The target was a DUF1330 domain-containing protein from Pseudomonadota, possibly one domain of a longer chain.

Target sequence: MAAFVVVEMEVKDPAAKDRYSKAAGPTIKEFGGEFVAAGAWTQLAGDPGLKNGGIIRFESREQALAWYNSPSYQAALADRDAGMTCRFHLIG

The binder was a nanobody of 124 residues, numbered sequentially along the chain and not by an antibody scheme.

Starting sequence: QVQLQQSGGGLVQAGGSLRLSCAASGRTFSSGDRGWFRQAPGKEREFVGGILARKDTTTYADSVRGRFTISRDDAKATVYLQMNSLKPEDTAVYYCATIAIRRDGGGGRTKLIWGQGTQVTVSS

The site on the target was mostly helical, taking in E30, F31, E62, Q63, A66, N69, P71, S72, Q74 and A75, along with loop residues G32, E59 and S70. Nothing here was measured: all structures and binding effects were computational predictions. Each variant carried mutations in the nanobody and was compared with the parent sequence, the best design up to that point.

## Variant 1: G35A and R109Q

G35 in CDR1 grazed target P71, and R109 in CDR3 grazed target Q63. Changing them to alanine and glutamine was predicted to weaken binding. The variant had no reliable docking arrangement, and such faint original contacts did little to explain why.

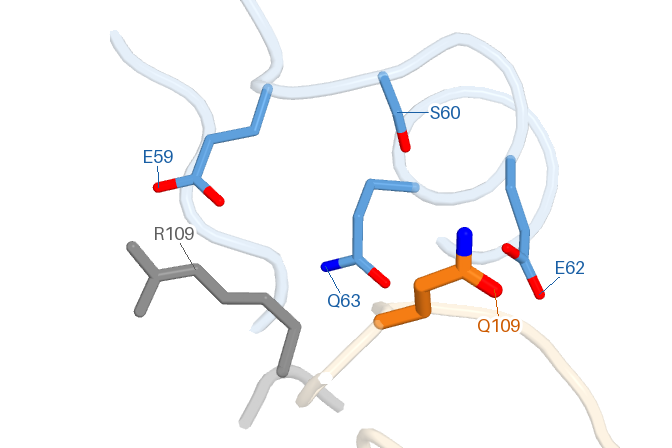
R109Q is laid onto the earlier pose near target E59, S60, E62 and Q63, with the old side chain gray, the new one orange and target residues blue. Dashes in these pictures mark polar contacts in a single prediction; the text counts only contacts that most of the models share.

## Variant 2: I99M and L112A

Both mutations fell in CDR3, where I99 lay against target F31 and P71, and L112 against target A66, N69 and S70. The modelled interface deteriorated, and the binder could not be placed with confidence. Alanine removes most of leucine's nonpolar surface and methionine is more flexible than isoleucine, so either could have loosened the fit.

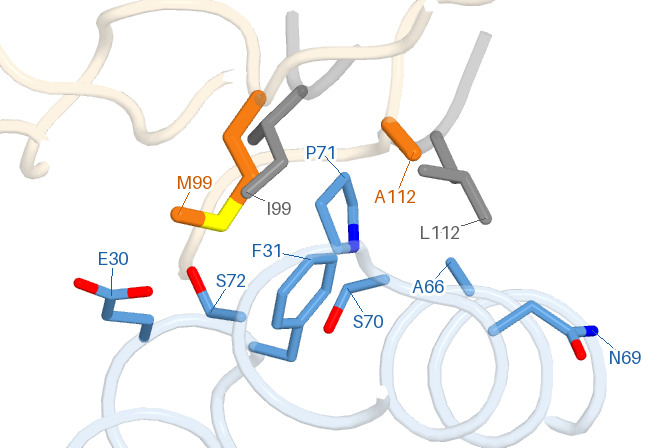
I99M and L112A are shown with target residues including F31, A66, N69, S70 and P71.

## Variant 3: R54S

R54 in CDR2 formed a salt bridge with target E30. With serine in its place, predicted binding was essentially unchanged, although the pose was uncertain. Serine cannot form that ion pair, so the bridge probably contributed little, as is common where water competes for the charges. The starting sequence remained the parent.

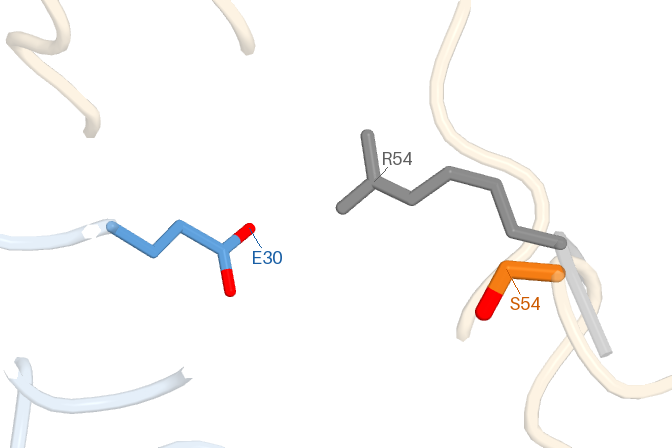
R54S is shown beside target E30.

## Variant 4: L52Y and R109K

L52 in CDR2 rested on target P71 and S72, while R109 had only its slight contact with target Q63. The pair of mutations left predicted binding about level and was not kept. The binder adopted a different pose, with Y52 against target P71 and K109 against target E59. Because the pose had moved, the result said little about either side chain in the original arrangement.

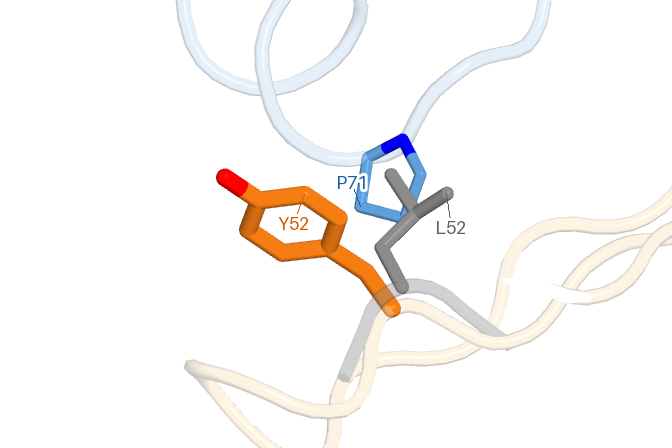
L52Y is shown near target P71, with the old binder laid onto the new pose.

## Variant 5: L52A and I99F

Here L52, next to target P71 and S72, was shortened, and I99, next to target F31 and P71, became aromatic. This was predicted to diminish binding, and no dependable pose emerged. Alanine may have left a gap on one side of target P71, or phenylalanine may have crowded the other.

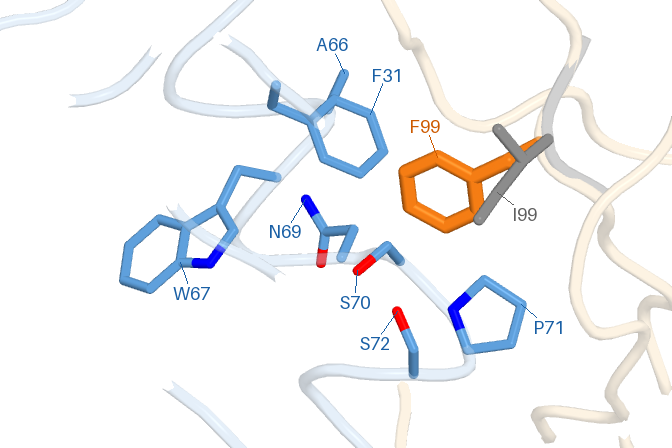
I99F is laid onto the earlier pose among target residues including F31, S70, P71 and S72.

## Variant 6: D33S and A97E

D33 in CDR1 made light contact with target S72, as did A97 in CDR3 with target P71. The mutations were predicted to weaken binding and left the binder's position unresolved. A large, charged glutamate may have been a poor neighbour for the nonpolar proline ring, though the loss of aspartate could also have mattered.

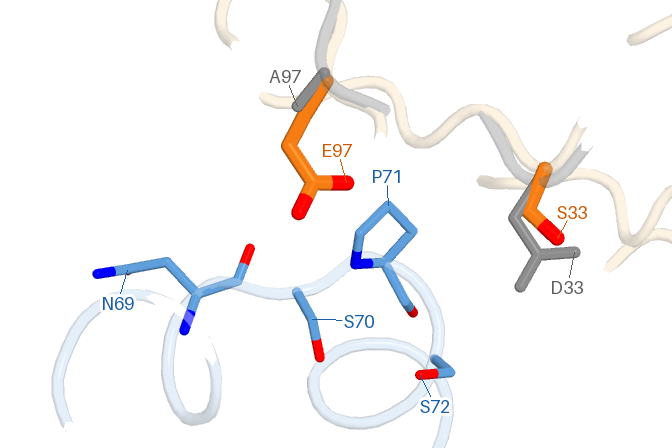
A97E and D33S are laid onto the earlier pose near target N69, S70, P71 and S72.

## Variant 7: R34L and T110P

R34 in CDR1 brushed target P71. T110 in CDR3 lay against target F31 and hydrogen-bonded to the backbone of target E30, while its own backbone bonded to target Q63.

Together the mutations were predicted to boost binding greatly, and this became the parent sequence. L34 still only brushed target P71, P110 sat against target E30 and F31, and framework F37 gained contact with target N69. Proline may have stiffened CDR3 while offering a nonpolar ring to the target's phenylalanine, but its effect could not be separated from that of removing the charge at binder position 34.

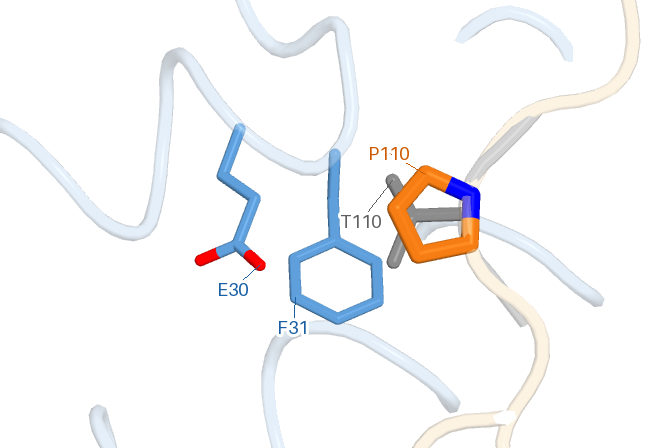
T110P is shown with target E30 and F31.

## Variant 8: L34F and L112F

Phenylalanine replaced both L34, at the edge of target P71, and L112, which lay on target A66 and N69. The modelled interface deteriorated sharply, with no trustworthy pose remaining. One or both rings were probably too bulky for spaces that had accommodated leucine.

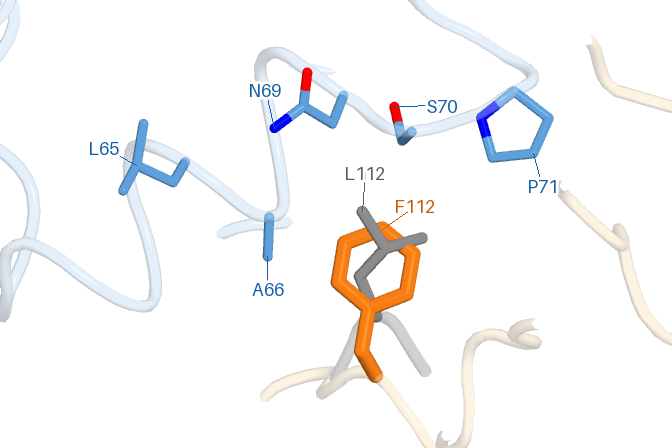
L112F is shown with target L65, A66, N69, S70 and P71.

## Variant 9: D33H and L34V

In the parent sequence, D33 now rested against target P71, which L34 only skimmed. Predicted binding fell steeply with these mutations. H33 made just faint contact with target P71 and S72, and V34 with P71. Binder L112 gained target S70, but binder F37 lost target N69 and binder L52 lost target P71. The altered CDR1 seemed to disturb packing well beyond the mutated positions.

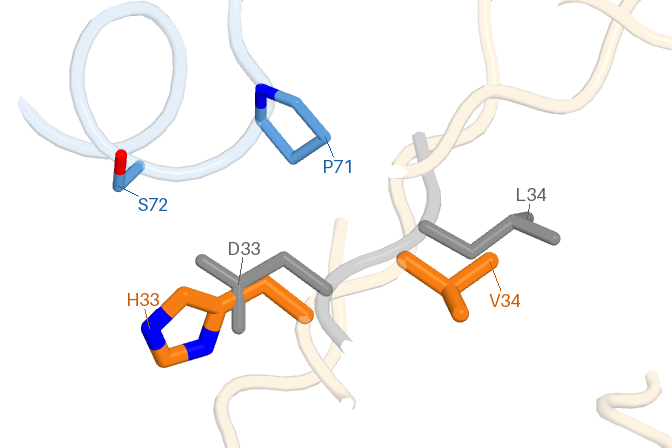
D33H and L34V are shown near target P71 and S72.

## Variant 10: R109L and P110Q

By this stage R109 formed a salt bridge with target E59, and P110 lay against target E30 and F31. Replacing both was predicted to diminish binding severely, and the complex could not be modelled reliably. Leucine offered no polar group to the glutamate and glutamine lacked proline's rigidity, either of which might have unsettled CDR3.

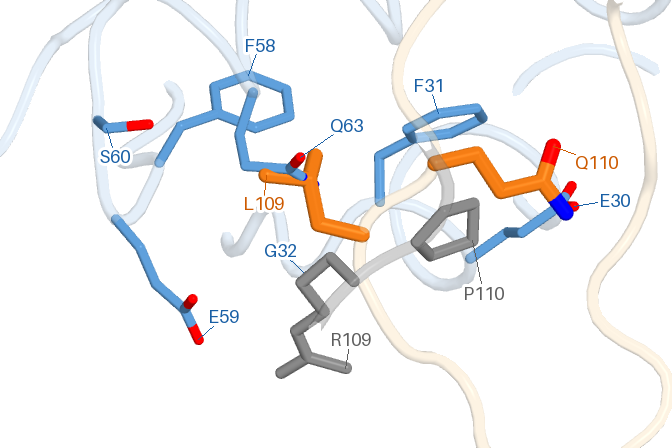
P110Q and R109L are laid onto the earlier pose near target residues including E30, F31, E59 and Q63.

## Variant 11: I99T and R109Y

I99 contacted target F31, S70 and P71, and R109 was paired with target E59. The mutations were predicted to strengthen binding, and both passed into the parent sequence.

T99 touched the same neighbours more lightly, while Y109 spread across target F31, G32 and E59. Binder D33 gained hydrogen bonds to the side chain and backbone of target S72, and framework F47 reached target P71, although binder F37 lost target N69. Tyrosine's broad face may have outweighed the salt bridge, and the smaller threonine may have let CDR1 settle against the target.

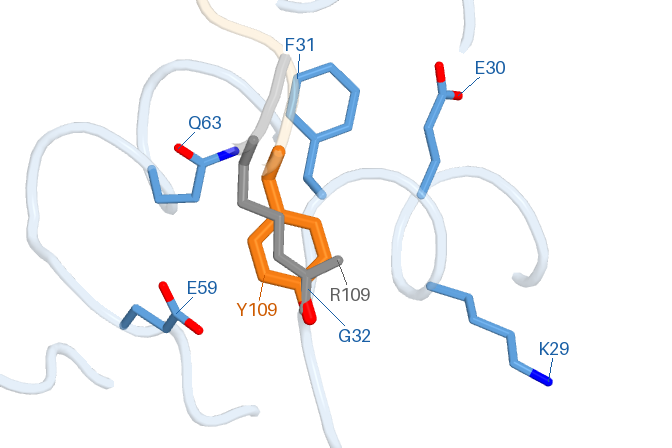
R109Y is shown with target residues including F31, G32 and E59.

## Variant 12: R54M

R54 by now only grazed target E30. Methionine made no appreciable difference to predicted binding and was not retained. It found no stable partner on the target, which again suggested that the positive charge here was dispensable.

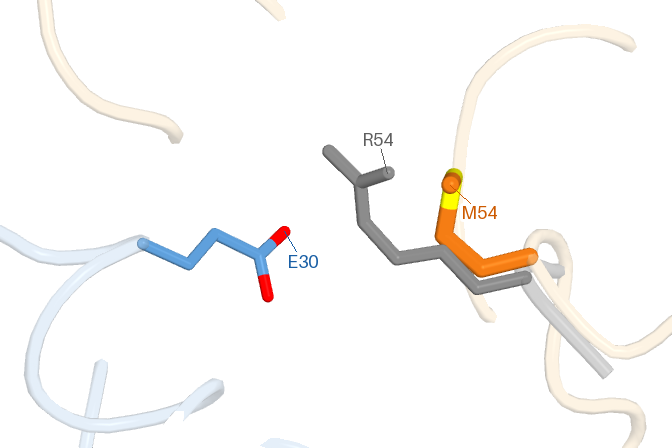
R54M is shown near target E30.

## Variant 13: D33G and L112I

D33 lay against target P71 and hydrogen-bonded to target S72, while L112 covered target A66, N69 and S70. A large loss of binding was predicted for this variant.

G33 kept only a trace of contact with target P71, and I112 no longer reached target S70. Binder F47 lost target P71. New packing of binder T59 against target A75, and of binder T99 against target F31 and S70, did not compensate. Removing the aspartate's hydrogen bonds was a plausible cause, though isoleucine's different branching may have contributed.

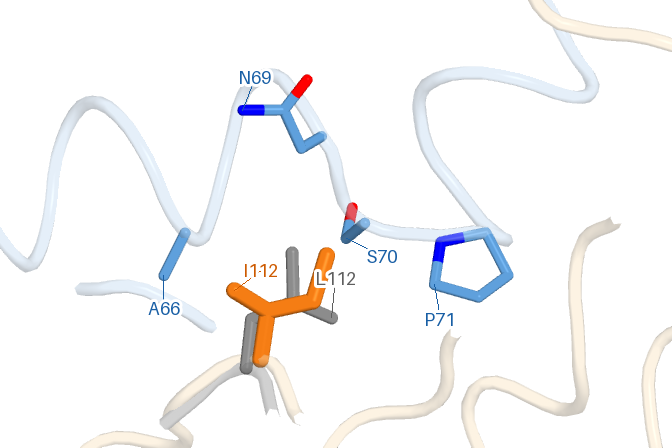
L112I is shown with target A66, N69, S70 and P71.

## Variant 14: T59M and T99Y

T59 in CDR2 lightly touched target A75, and T99 lightly touched target F31, S70 and P71. With both enlarged, the modelled interface deteriorated markedly and no convincing pose was found. Light contact need not mean spare room: tyrosine may have been too large for position 99, although the methionine was not tested alone.

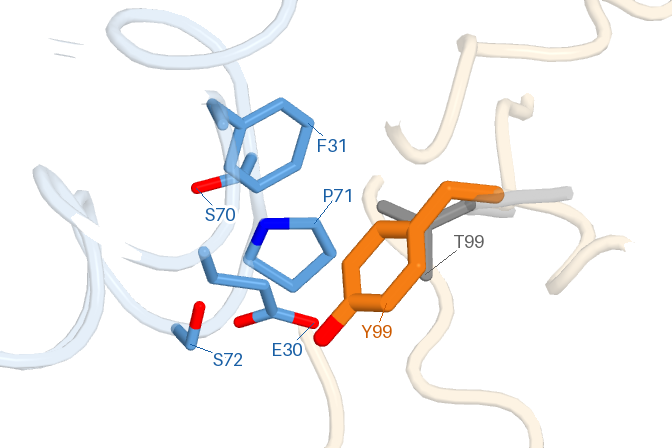
T99Y is shown with target E30, F31, S70, P71 and S72.

## Variant 15: T99R and L112F

These mutations replaced T99, loosely set among target F31, S70 and P71, and L112, seated on target A66, N69 and S70. They were predicted to weaken binding drastically, and the binder's placement became uncertain. Both added bulk, and arginine also brought a charge to an uncharged patch, so crowding or charge burial could have been responsible.

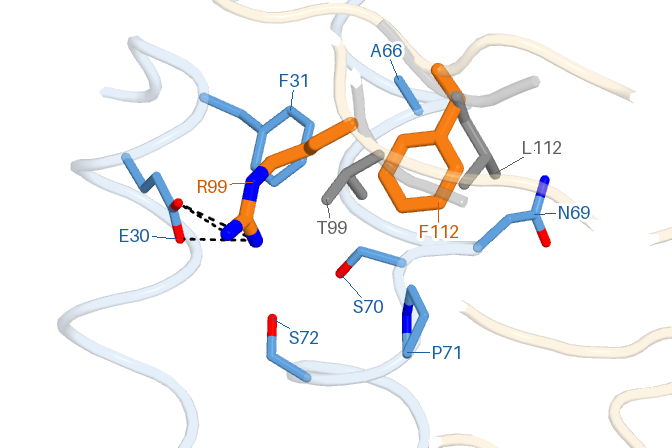
L112F and T99R are shown with target residues including F31, A66, N69, S70 and P71.

## Variant 16: T99P and Y109W

T99 had slight contacts with target F31, S70 and P71, and Y109 lay across target F31, G32 and E59. Proline and tryptophan at these positions were predicted to diminish binding.

Locally, the contacts looked richer. P99 pressed against target F31 and P71, W109 added target Q63 and a hydrogen bond to target E59, and binder T59 met target A75. However, binder D33 lost its hydrogen bonds to target S72, and binder F47 lost target P71. The gains in CDR3 apparently came at the expense of more valuable interactions elsewhere.

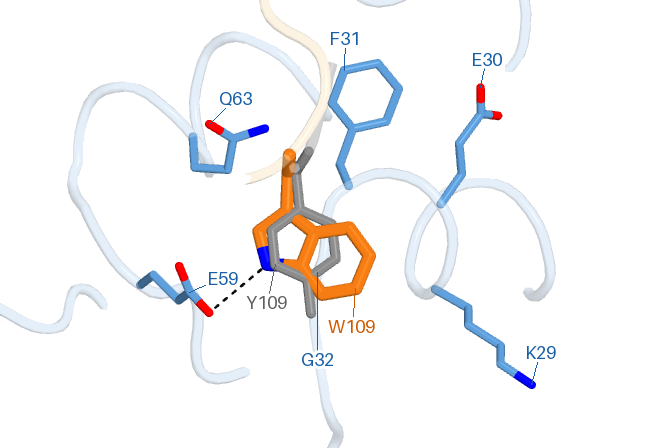
Y109W is shown with target residues including F31, G32, E59 and Q63.

## Variant 17: R54P

R54, still in marginal contact with target E30, was changed to proline. The modelled interface improved, and the mutation joined the parent sequence. P54 had no lasting contact with the target, but nearby L52 exchanged target A75 for S72. Since serine and methionine had both been neutral here, the benefit probably came from proline constraining the CDR2 backbone and not from removing arginine.

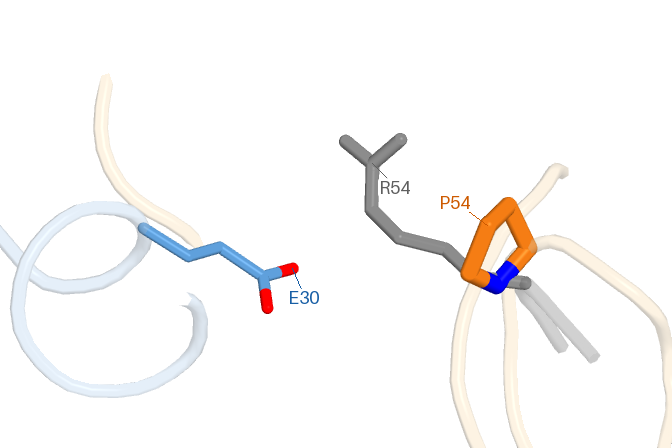
R54P is shown near target E30.

## Variant 18: L52T and T99V

L52 rested on target P71 and S72, and T99 now rested on target F31. This pair was predicted to weaken binding substantially.

V99 kept target F31, but T52 retained only target P71. Binder D33 lost its hydrogen bonds to target S72, and binder F37 lost target P71, despite new contacts of binder T59 with target A75 and binder Y109 with target Q63. Either the shorter side chain at 52 or the missing hydroxyl at 99 may have shifted the fit around target S72.

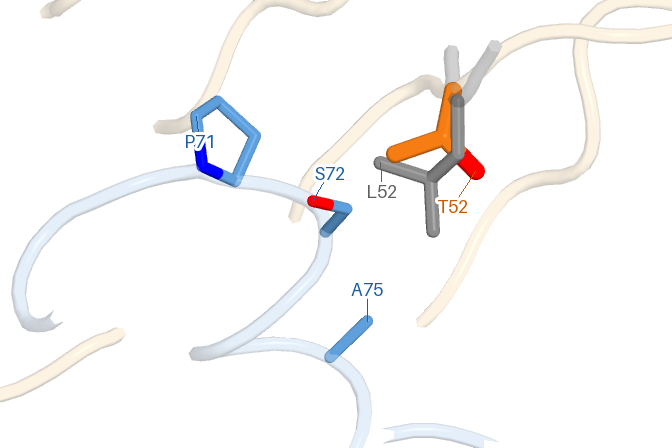
L52T is shown with target P71, S72 and A75.

## The final design

Variant 17 was the best overall, carrying R34L, R54P, I99T, R109Y and T110P. It was predicted to bind far more strongly than the starting nanobody, and its interface was modelled with confidence.

Final sequence: QVQLQQSGGGLVQAGGSLRLSCAASGRTFSSGDLGWFRQAPGKEREFVGGILAPKDTTTYADSVRGRFTISRDDAKATVYLQMNSLKPEDTAVYYCATTAIRRDGGGGYPKLIWGQGTQVTVSS

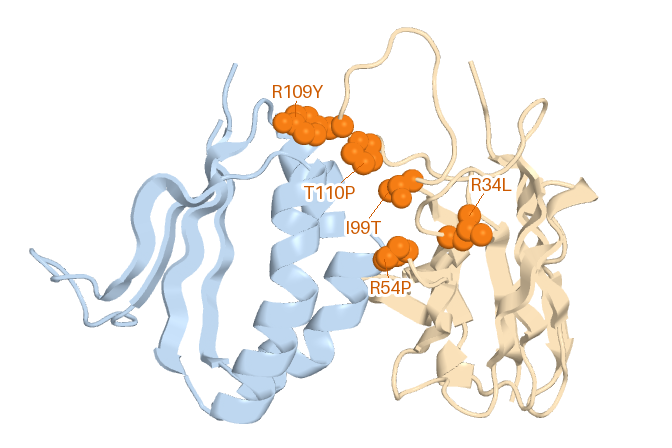
The whole final complex is shown with the target pale blue, the binder pale orange and side chains that differ from the start as orange spheres.

## What the target wanted from a binder

The predictions favored nonpolar cover around target P71, supplied by binder L52 and the framework aromatics F37 and F47, which also reached target Q74. Beside them, binder D33 hydrogen-bonded to target S72. Every variant that replaced this aspartate, or was seen to lose those bonds, fared worse.

Around target F31, the models favored a small threonine at binder position 99, tyrosine at 109 reaching to target G32 and E59, and proline at 110, whose backbone hydrogen-bonded to target Q63. Leucine at 112 suited target A66, N69 and S70, with framework W114 also against N69. Away from direct contact, leucine at 34 and proline at 54 were preferred, the proline probably for loop shape. The original salt bridge to target E30 and the later one to E59 both appeared expendable.

The predictions argued against large side chains at binder position 99, shortening L52, replacing L112, and gaining CDR3 contacts at the cost of the bonds to target S72. Most of these preferences came from paired mutations and so remained inferences. Among the mutations retained, only R54P was shown to improve predicted binding by itself.